Student: A tryptophan sits in the loop near the target's C terminus, at the site we're examining. The target is an Imm33 domain-containing immunity protein from Neisseriaceae, and the binder is a nanobody.

Target sequence: MNAFAQALSSALDRCIATNTVAKQNRPVGFLYREAPVFENDSGWRFFSGDETDEYTDDPDNFSIVSLADIAKTNPETAALLSQPEGSAWELAEDGTFQTVADWQPQD

Starting binder: QLQLVESGGGLVQAGGSLRLSCTASGSHKFMGWFRQGPGKEREFVAVIMGSRGTTYYVDSVKGRFTISRDNAKNTLYLQMNSLKSEDTAVYYCAAIEIERRPRRYWGKGTRVTVSS

Structure prediction before any mutation:
């Protein structure tokens, strides 16, 4: 029994989300994948998309959460989660996520 | 530009301790330590985030290493106890901006060699 549970738990199953998504349950409106910064980090970062620069400058406005929990509450993102790092996506008016042109990490 | 300067590396016997320091030229939101051992990829060691100082560690160092910071001095620390030969690596301080266009800043690294 525990071998099966451990196999399910060994994935890159964590992500970082702004608290507008993680705690206030606003829908994801922007996401990207970058290089991991902790052991089980998938590299996925989730935003509601309306955060101010001041909001995202404060680390207390972010949470580390389960990638599965984000996908459960935002099922439209689930198909994107296999995309490689360096990908960024915005929610369009038609309810689909579109690639963000010219997006790249700074540095 | 944010600049990060590590210090505190050196040669130490297995079972010993070292304390690494990283002085930042300004305050930063997410900071951490990474390391690169001989012939290996750079790997995560520890991160400290937020004003409450929430910490995460790679499993291989839990209980032995402690990350901390002094916000008044813009200095990040890594206390390394019970050192093992597999801890031999160049240790890098990192500052991480998690924004719509993320940025990472890296120090030049400080070498730690653990001898038997």
């Amino acid at each position: 029994m525990n071998a099966f549970a451990q196999a399910l738990s060994s994935a890159l199953d964590r992500c970082i989300a702004t608290n507008t998504v993680a705690k206030q349950n606003r829908p994801v409106g922007f996401l990207y994948r970058e290089a991991p910064v902790f052991e089980n980090d998938s590299g996925w970062r989730f935003f509601s998309g309306d955060e101010t620069d001041e909001y995202t400058d404060d680390p207390d406005n972010f949470s580390i959460v389960s990638l599965a929990d984000i996908a459960k509450t935002n099922p439209e993102t689930a198909a994107l989660l296999s995309q490689p790092e360096g990908s960024a996506w915005e929610l369009a008016e038609d309810g689909t996520f579109q690639t963000v042109a010219d997006w790249q990490p700074q540095d | 530009q944010l600049q990060l300067v590590e210090s505190g590396g050196g040669l130490v016997q297995a079972g010993g301790s070292l304390r690494l320091s990283c002085t930042a030229s300004g305050s930063h939101k997410f900071m951490g330590w990474f390391r690169q051992g001989p012939g290996k990829e750079r790997e995560f060691v520890a991160v400290i985030m937020g004003s409450r100082g929430t910490t995460y560690y790679v499993d291989s160092v839990k209980g032995r290493f402690t990350i901390s910071r002094d916000n008044a001095k813009n200095t990040l620390y890594l206390q390394m106890n019970s050192l093992k030969s597999e801890d031999t690596a160049v240790y890098y301080c990192a500052a991480i901006e998690i924004e719509r266009r993320p940025r990472r800043y890296w120090g030049k690294g400080t070498r730690v060699t653990v001898s038997s």

Tutor: That is target W103, numbering each chain sequentially rather than by an antibody scheme. All structures and outcomes here are computed, with no measurement to confirm them.

Student: What does E99G+P102A do to the starting binder, which has no reliable pose to show contacts?

Tutor: It ranks far higher and becomes the baseline. Binder G99's backbone hydrogen-bonds to target Y32, while A102 rests against target Y32 and P105 and pairs backbones with Q106. Removing glutamate may relieve crowding, but this design cannot separate the changes.

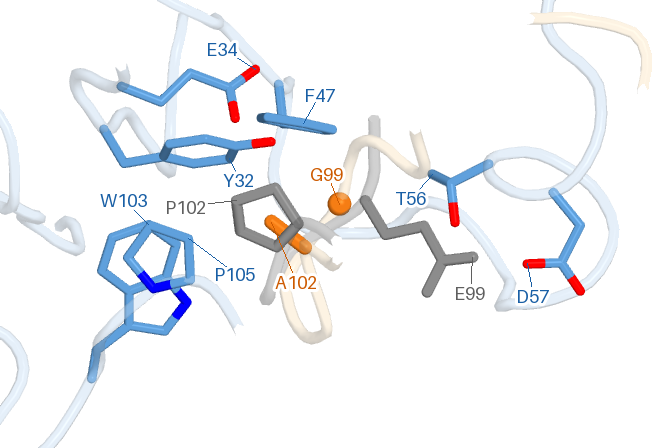
E99G+P102A near target Y32, W103 and P105, with old side chains gray, new ones orange and target residues blue. Here and below, any dashes link polar atoms that lie close in one sampled model; the discussion ignores those that don't recur across predictions.

Student: Binder I96 lies against target V37. What about I96F?

Tutor: It scores below the baseline. The ring still meets V37, but binder K29, M49 and I98 lose contacts with target D58, P59 and F47, respectively. Despite gains elsewhere, the bulk may shift the fit unfavorably.

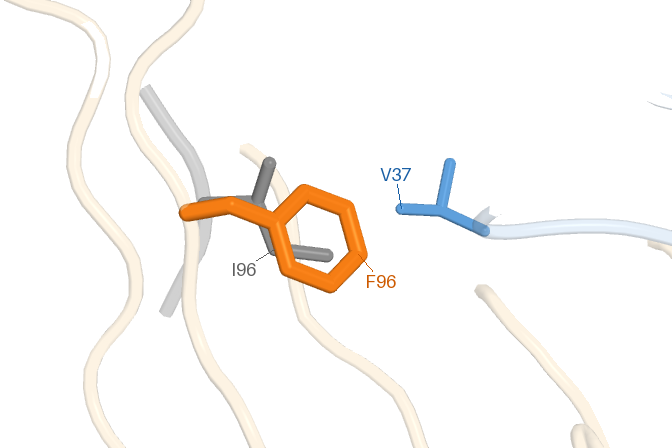
I96F beside target V37.

Student: And R104H? The binder's arginine salt-bridges target E34 and hydrogen-bonds to the backbones of A35 and Q106, though it lies near positive R45.

Tutor: Predicted affinity is far lower. No dependable pose emerges; histidine probably lacks the reach and charge that E34 favors.

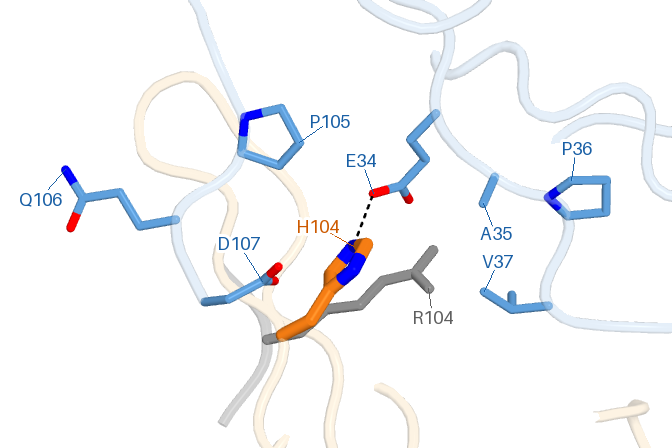
R104H with target E34, A35 and Q106.

Student: Binder R100 touches target F30, salt-bridges E90 and bonds through its backbone to W103; binder R103 touches target Q106. How does R100V+R103S fare?

Tutor: It comes out far behind in the prediction. The binder cannot be placed reliably, and either lost arginine could be responsible.

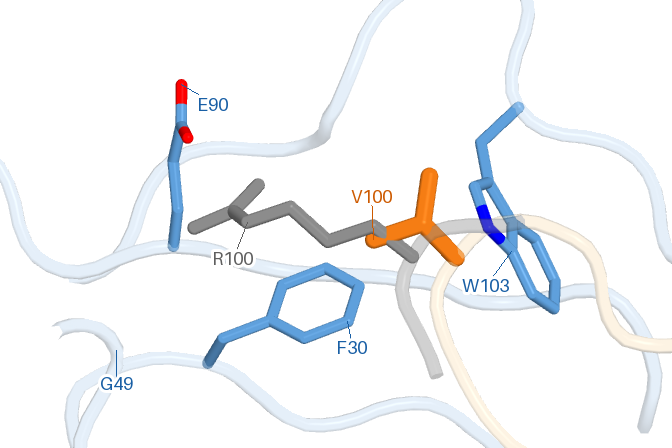
R100V with target F30, E90 and W103.

Student: What of S51M+G99Y? Binder S51 hydrogen-bonds to target D60 through both side chain and backbone, and G99's backbone bonds to target Y32.

Tutor: This ranks far lower, without a trustworthy pose. Either larger side chain might crowd the interface.

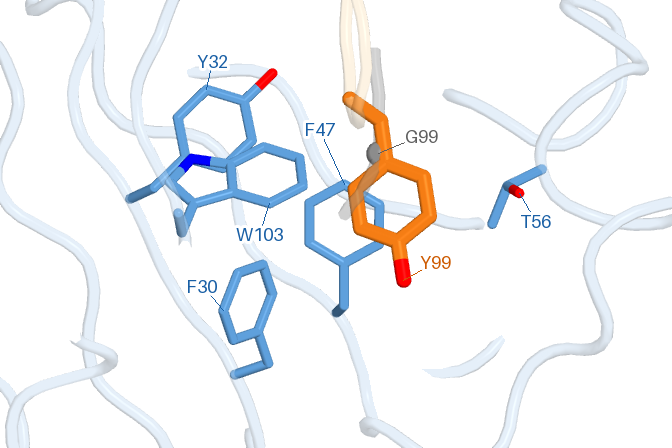
G99Y among target F30, Y32 and F47.

Student: Binder K29 salt-bridges target D58 and D60 and touches P59; binder Y56 lies against target F38 and I64. What happens with K29R+Y56R?

Tutor: It is expected to be a weaker binder. R29 only grazes target P59, losing the salt bridges, while R56 keeps its packing but approaches target R14. Lost attraction, new repulsion or both may be to blame.

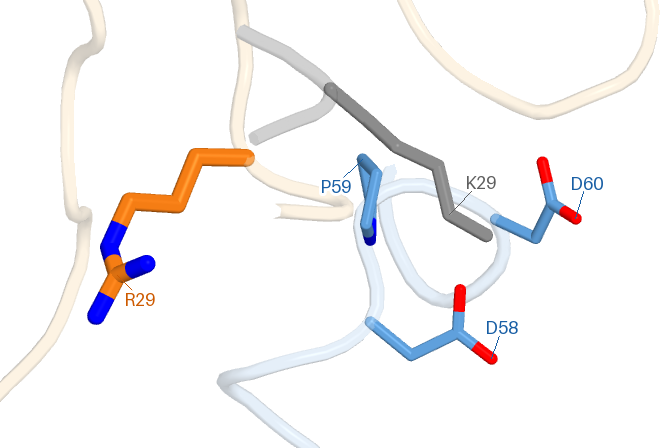
K29R beside target D58, P59 and D60.

Student: And Y56D+G99S, replacing that same tyrosine and the glycine bonded to target Y32?

Tutor: It scores above the baseline and replaces it. Binder D56 salt-bridges target R14, touches F38 and hydrogen-bonds to E39's backbone; S99 keeps the Y32 bond. Matching R14's charge plausibly outweighs contacts lost elsewhere, though neither change is isolated.

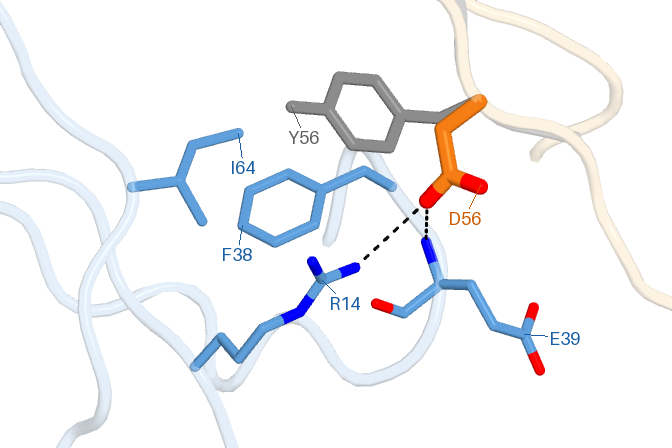
Y56D with target R14, F38 and E39.

Student: How about R100K, at the binder arginine contacting target F30, E90 and W103?

Tutor: Predicted affinity is lower. Lysine keeps the F30 and W103 contacts and bonds to target G49's backbone, but misses E90. Positive charge alone seems insufficient.

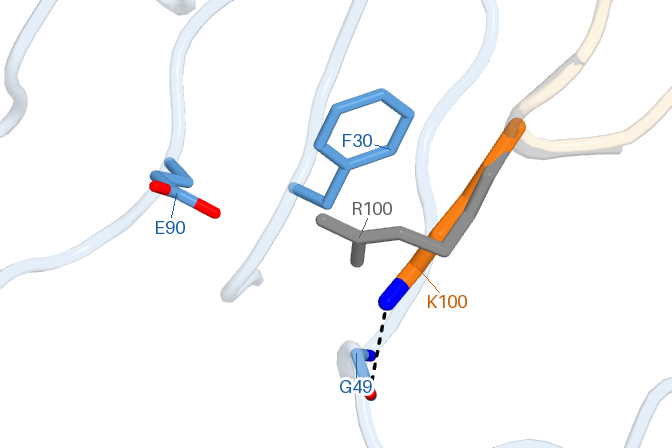
R100K with target F30, G49 and E90.

Student: The binder's own F30 nestles against target I16, V37 and P59. What does F30D do?

Tutor: That design scores far below the baseline, and its pose is uncertain. Putting a charge against this nonpolar patch is probably costly.

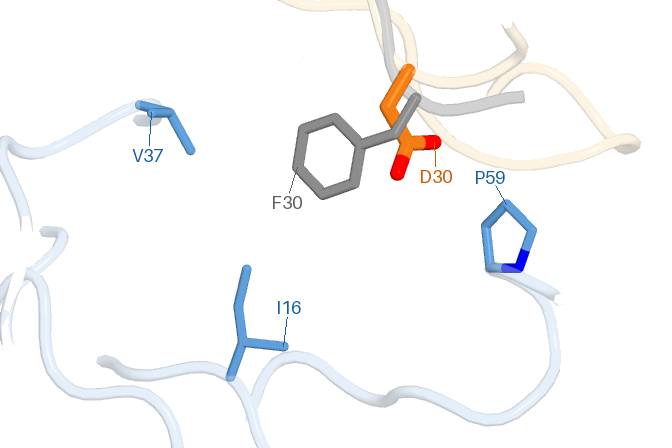
Binder F30D with target I16, V37 and P59.

Student: What if R100P replaces the arginine spanning target F30, E90 and W103?

Tutor: It ranks lower. Proline touches target F30 and F47 and preserves the backbone bond to W103, but loses the salt bridge. Packing apparently cannot replace arginine's long, polar side chain.

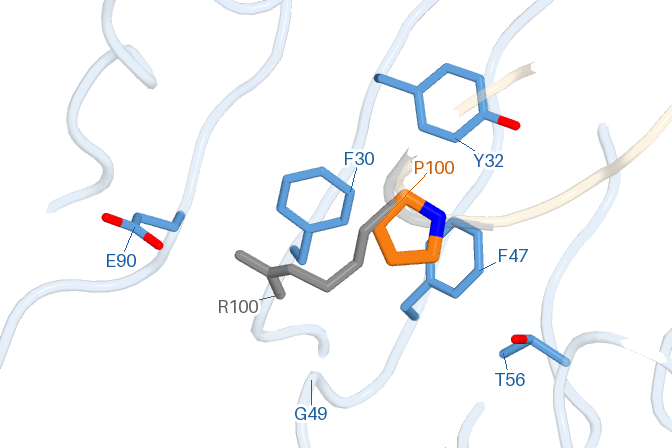
R100P among target F30, F47 and E90.

Student: Binder I98 contacts target I16, R45 and F62. How does I98L compare?

Tutor: It comes out ahead in the prediction and becomes the baseline. Leucine keeps I16 and F62 and leaves R45. Its branching may suit these strand residues better, though no added contact explains the gain.

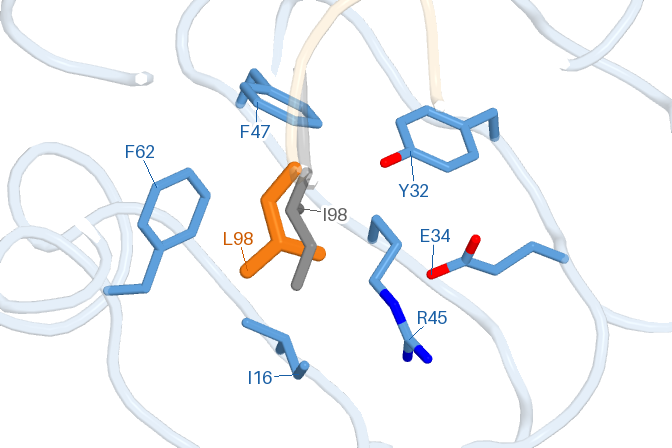
I98L with target I16, R45 and F62.

Student: And S51H, where the binder's serine hydrogen-bonds to target D60?

Tutor: A weaker binder is expected. Only the backbone bond survives, and binder R101 stops packing against target Q106. The small hydroxyl likely suits D60 better.

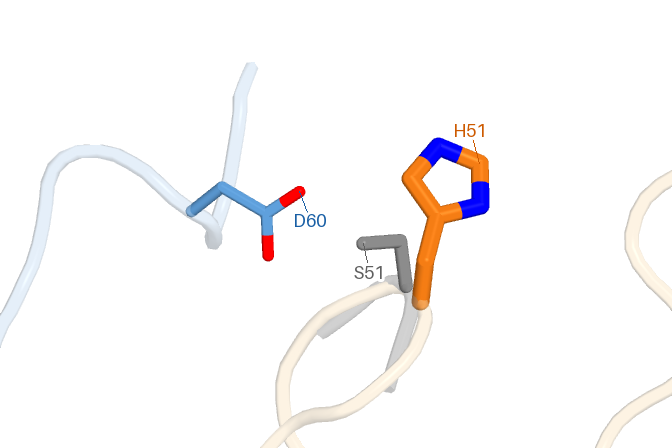
S51H beside target D60.

Student: Binder G50 just brushes target P59 and D60. What about G50A?

Tutor: It scores below the baseline. Alanine's contact is equally faint, and binder K29 even regains salt bridges to target D58 and D60, so the contacts don't explain this result.

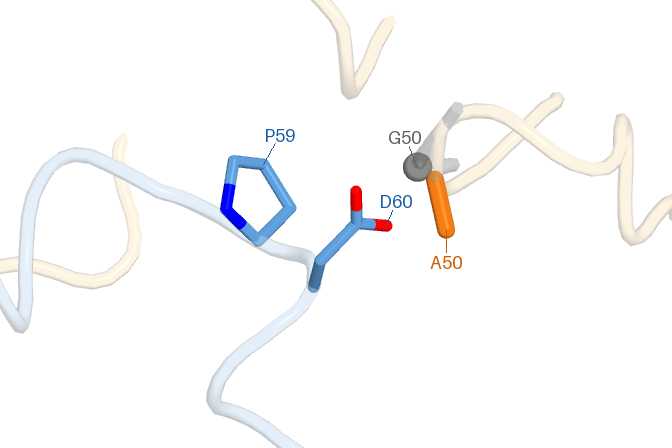
G50A beside target P59 and D60.

Student: Binder A102 sits against target Y32, W103 and P105. What does A102P, restoring the starting residue, do?

Tutor: Predicted affinity is higher, making this the baseline. Proline keeps those partners, adds target E34 and pairs backbones with Q106, although neighboring binder arginines lose bonds to Q106. Binder K29's salt bridges also return. The ring may fill space and steady the loop, which suggests E99G drove the earlier paired gain.

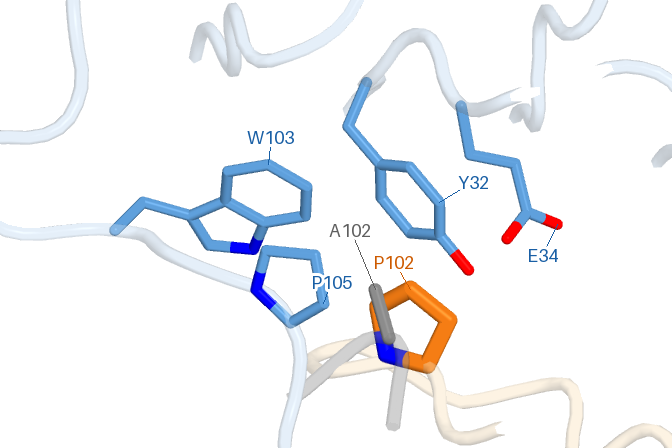
A102P with target Y32, E34, W103 and P105.

Student: How does L98F fare, given that the binder's leucine touches target I16 and F62?

Tutor: It comes out behind in the prediction. The ring additionally reaches target V37 and R45, but binder S99 and R101 lose hydrogen bonds to target Y32 and Q104. Extra bulk may displace the loop.

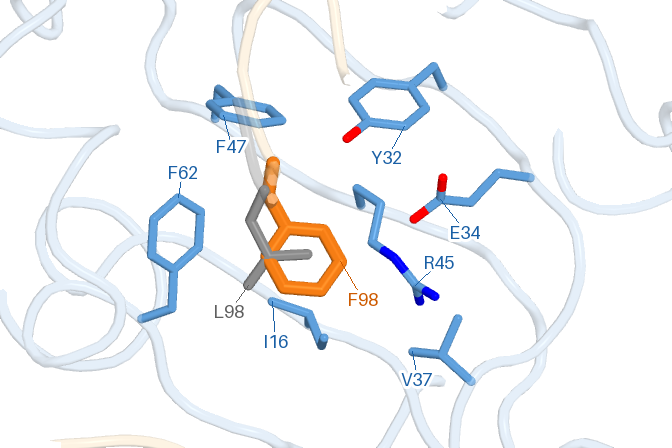
L98F among target I16, V37, R45 and F62.

Student: Binder M49 lies against target P59, F62 and I64, and binder R101 bonds to target Q104 and Q106. What about M49R+R101N?

Tutor: The pair ranks lower. R49 retains only I64, N101 merely skims target W103 and Q104, and binder K29's salt bridges disappear. Poorer nonpolar packing or a looser hold on the target's tail could each contribute.

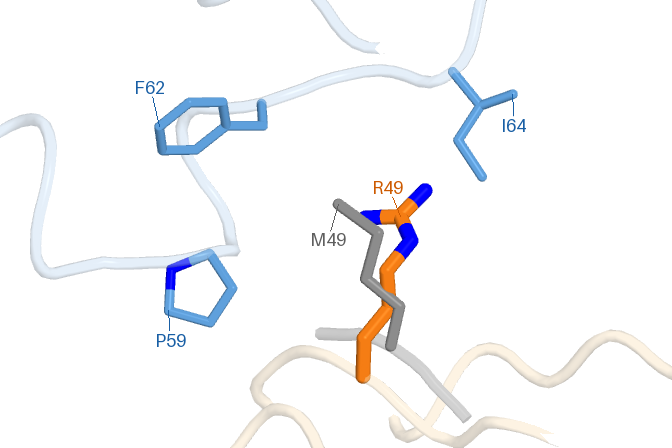
M49R with target P59, F62 and I64.

Student: And G50R+R100H? Binder G50 grazes target P59 and D60, while R100 now touches target F30 and hydrogen-bonds to G49 and W103.

Tutor: It is expected to be a far weaker binder, with no credible pose. Other substitutions at each position also rank lower, so both changes are suspect.

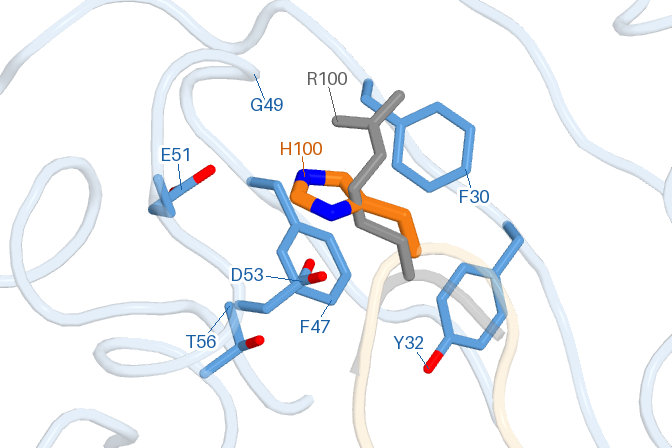
R100H among target F30, F47 and G49.

Student: Which design ranks highest overall?

Tutor: The baseline reached with A102P. It differs from the start by Y56D+I98L+E99S, ranks far above it and has a confidently predicted interface.

Its sequence: QLQLVESGGGLVQAGGSLRLSCTASGSHKFMGWFRQGPGKEREFVAVIMGSRGTTDYVDSVKGRFTISRDNAKNTLYLQMNSLKSEDTAVYYCAAIELSRRPRRYWGKGTRVTVSS

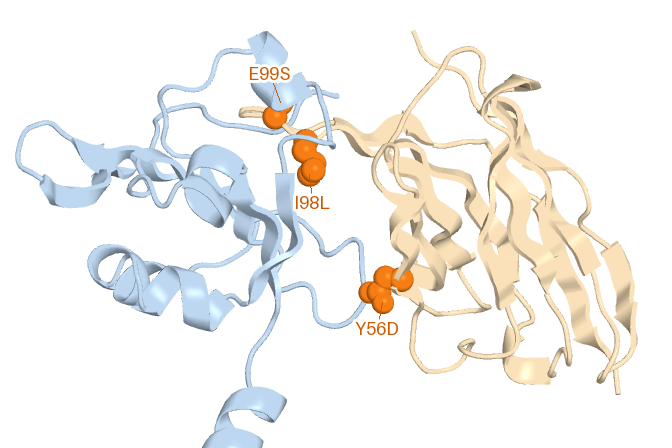
The final complex, with the target pale blue, the binder pale orange and side chains differing from the start as orange spheres.

Student: So what does this target want from a binder?

Tutor: The predictions favor a nonpolar center, with binder F30, M49, I96 and L98 covering target I16, V37, P59, F62 and I64, and binder F34 and F44 also meeting V37. Around it they favor matched charges: binder D56 facing target R14, and binder R104 facing target E34. Binder K29 pairs with target D58 and D60, though those bridges come and go without tracking rank.

In the binder's long loop, they favor a small residue at 99, arginine at 100 over every alternative tried, and proline at 102 against target Y32 and W103, with binder R101 and R103 along the target's tail. Elsewhere, they favor keeping binder G50 and S51 beside target D60.

They disfavor aspartate at binder position 30, phenylalanine at 96 or 98, and histidine at 51 or 104. Bulk at 99 and arginine at 49 or 56 also look unfavorable, although that evidence comes only from paired changes.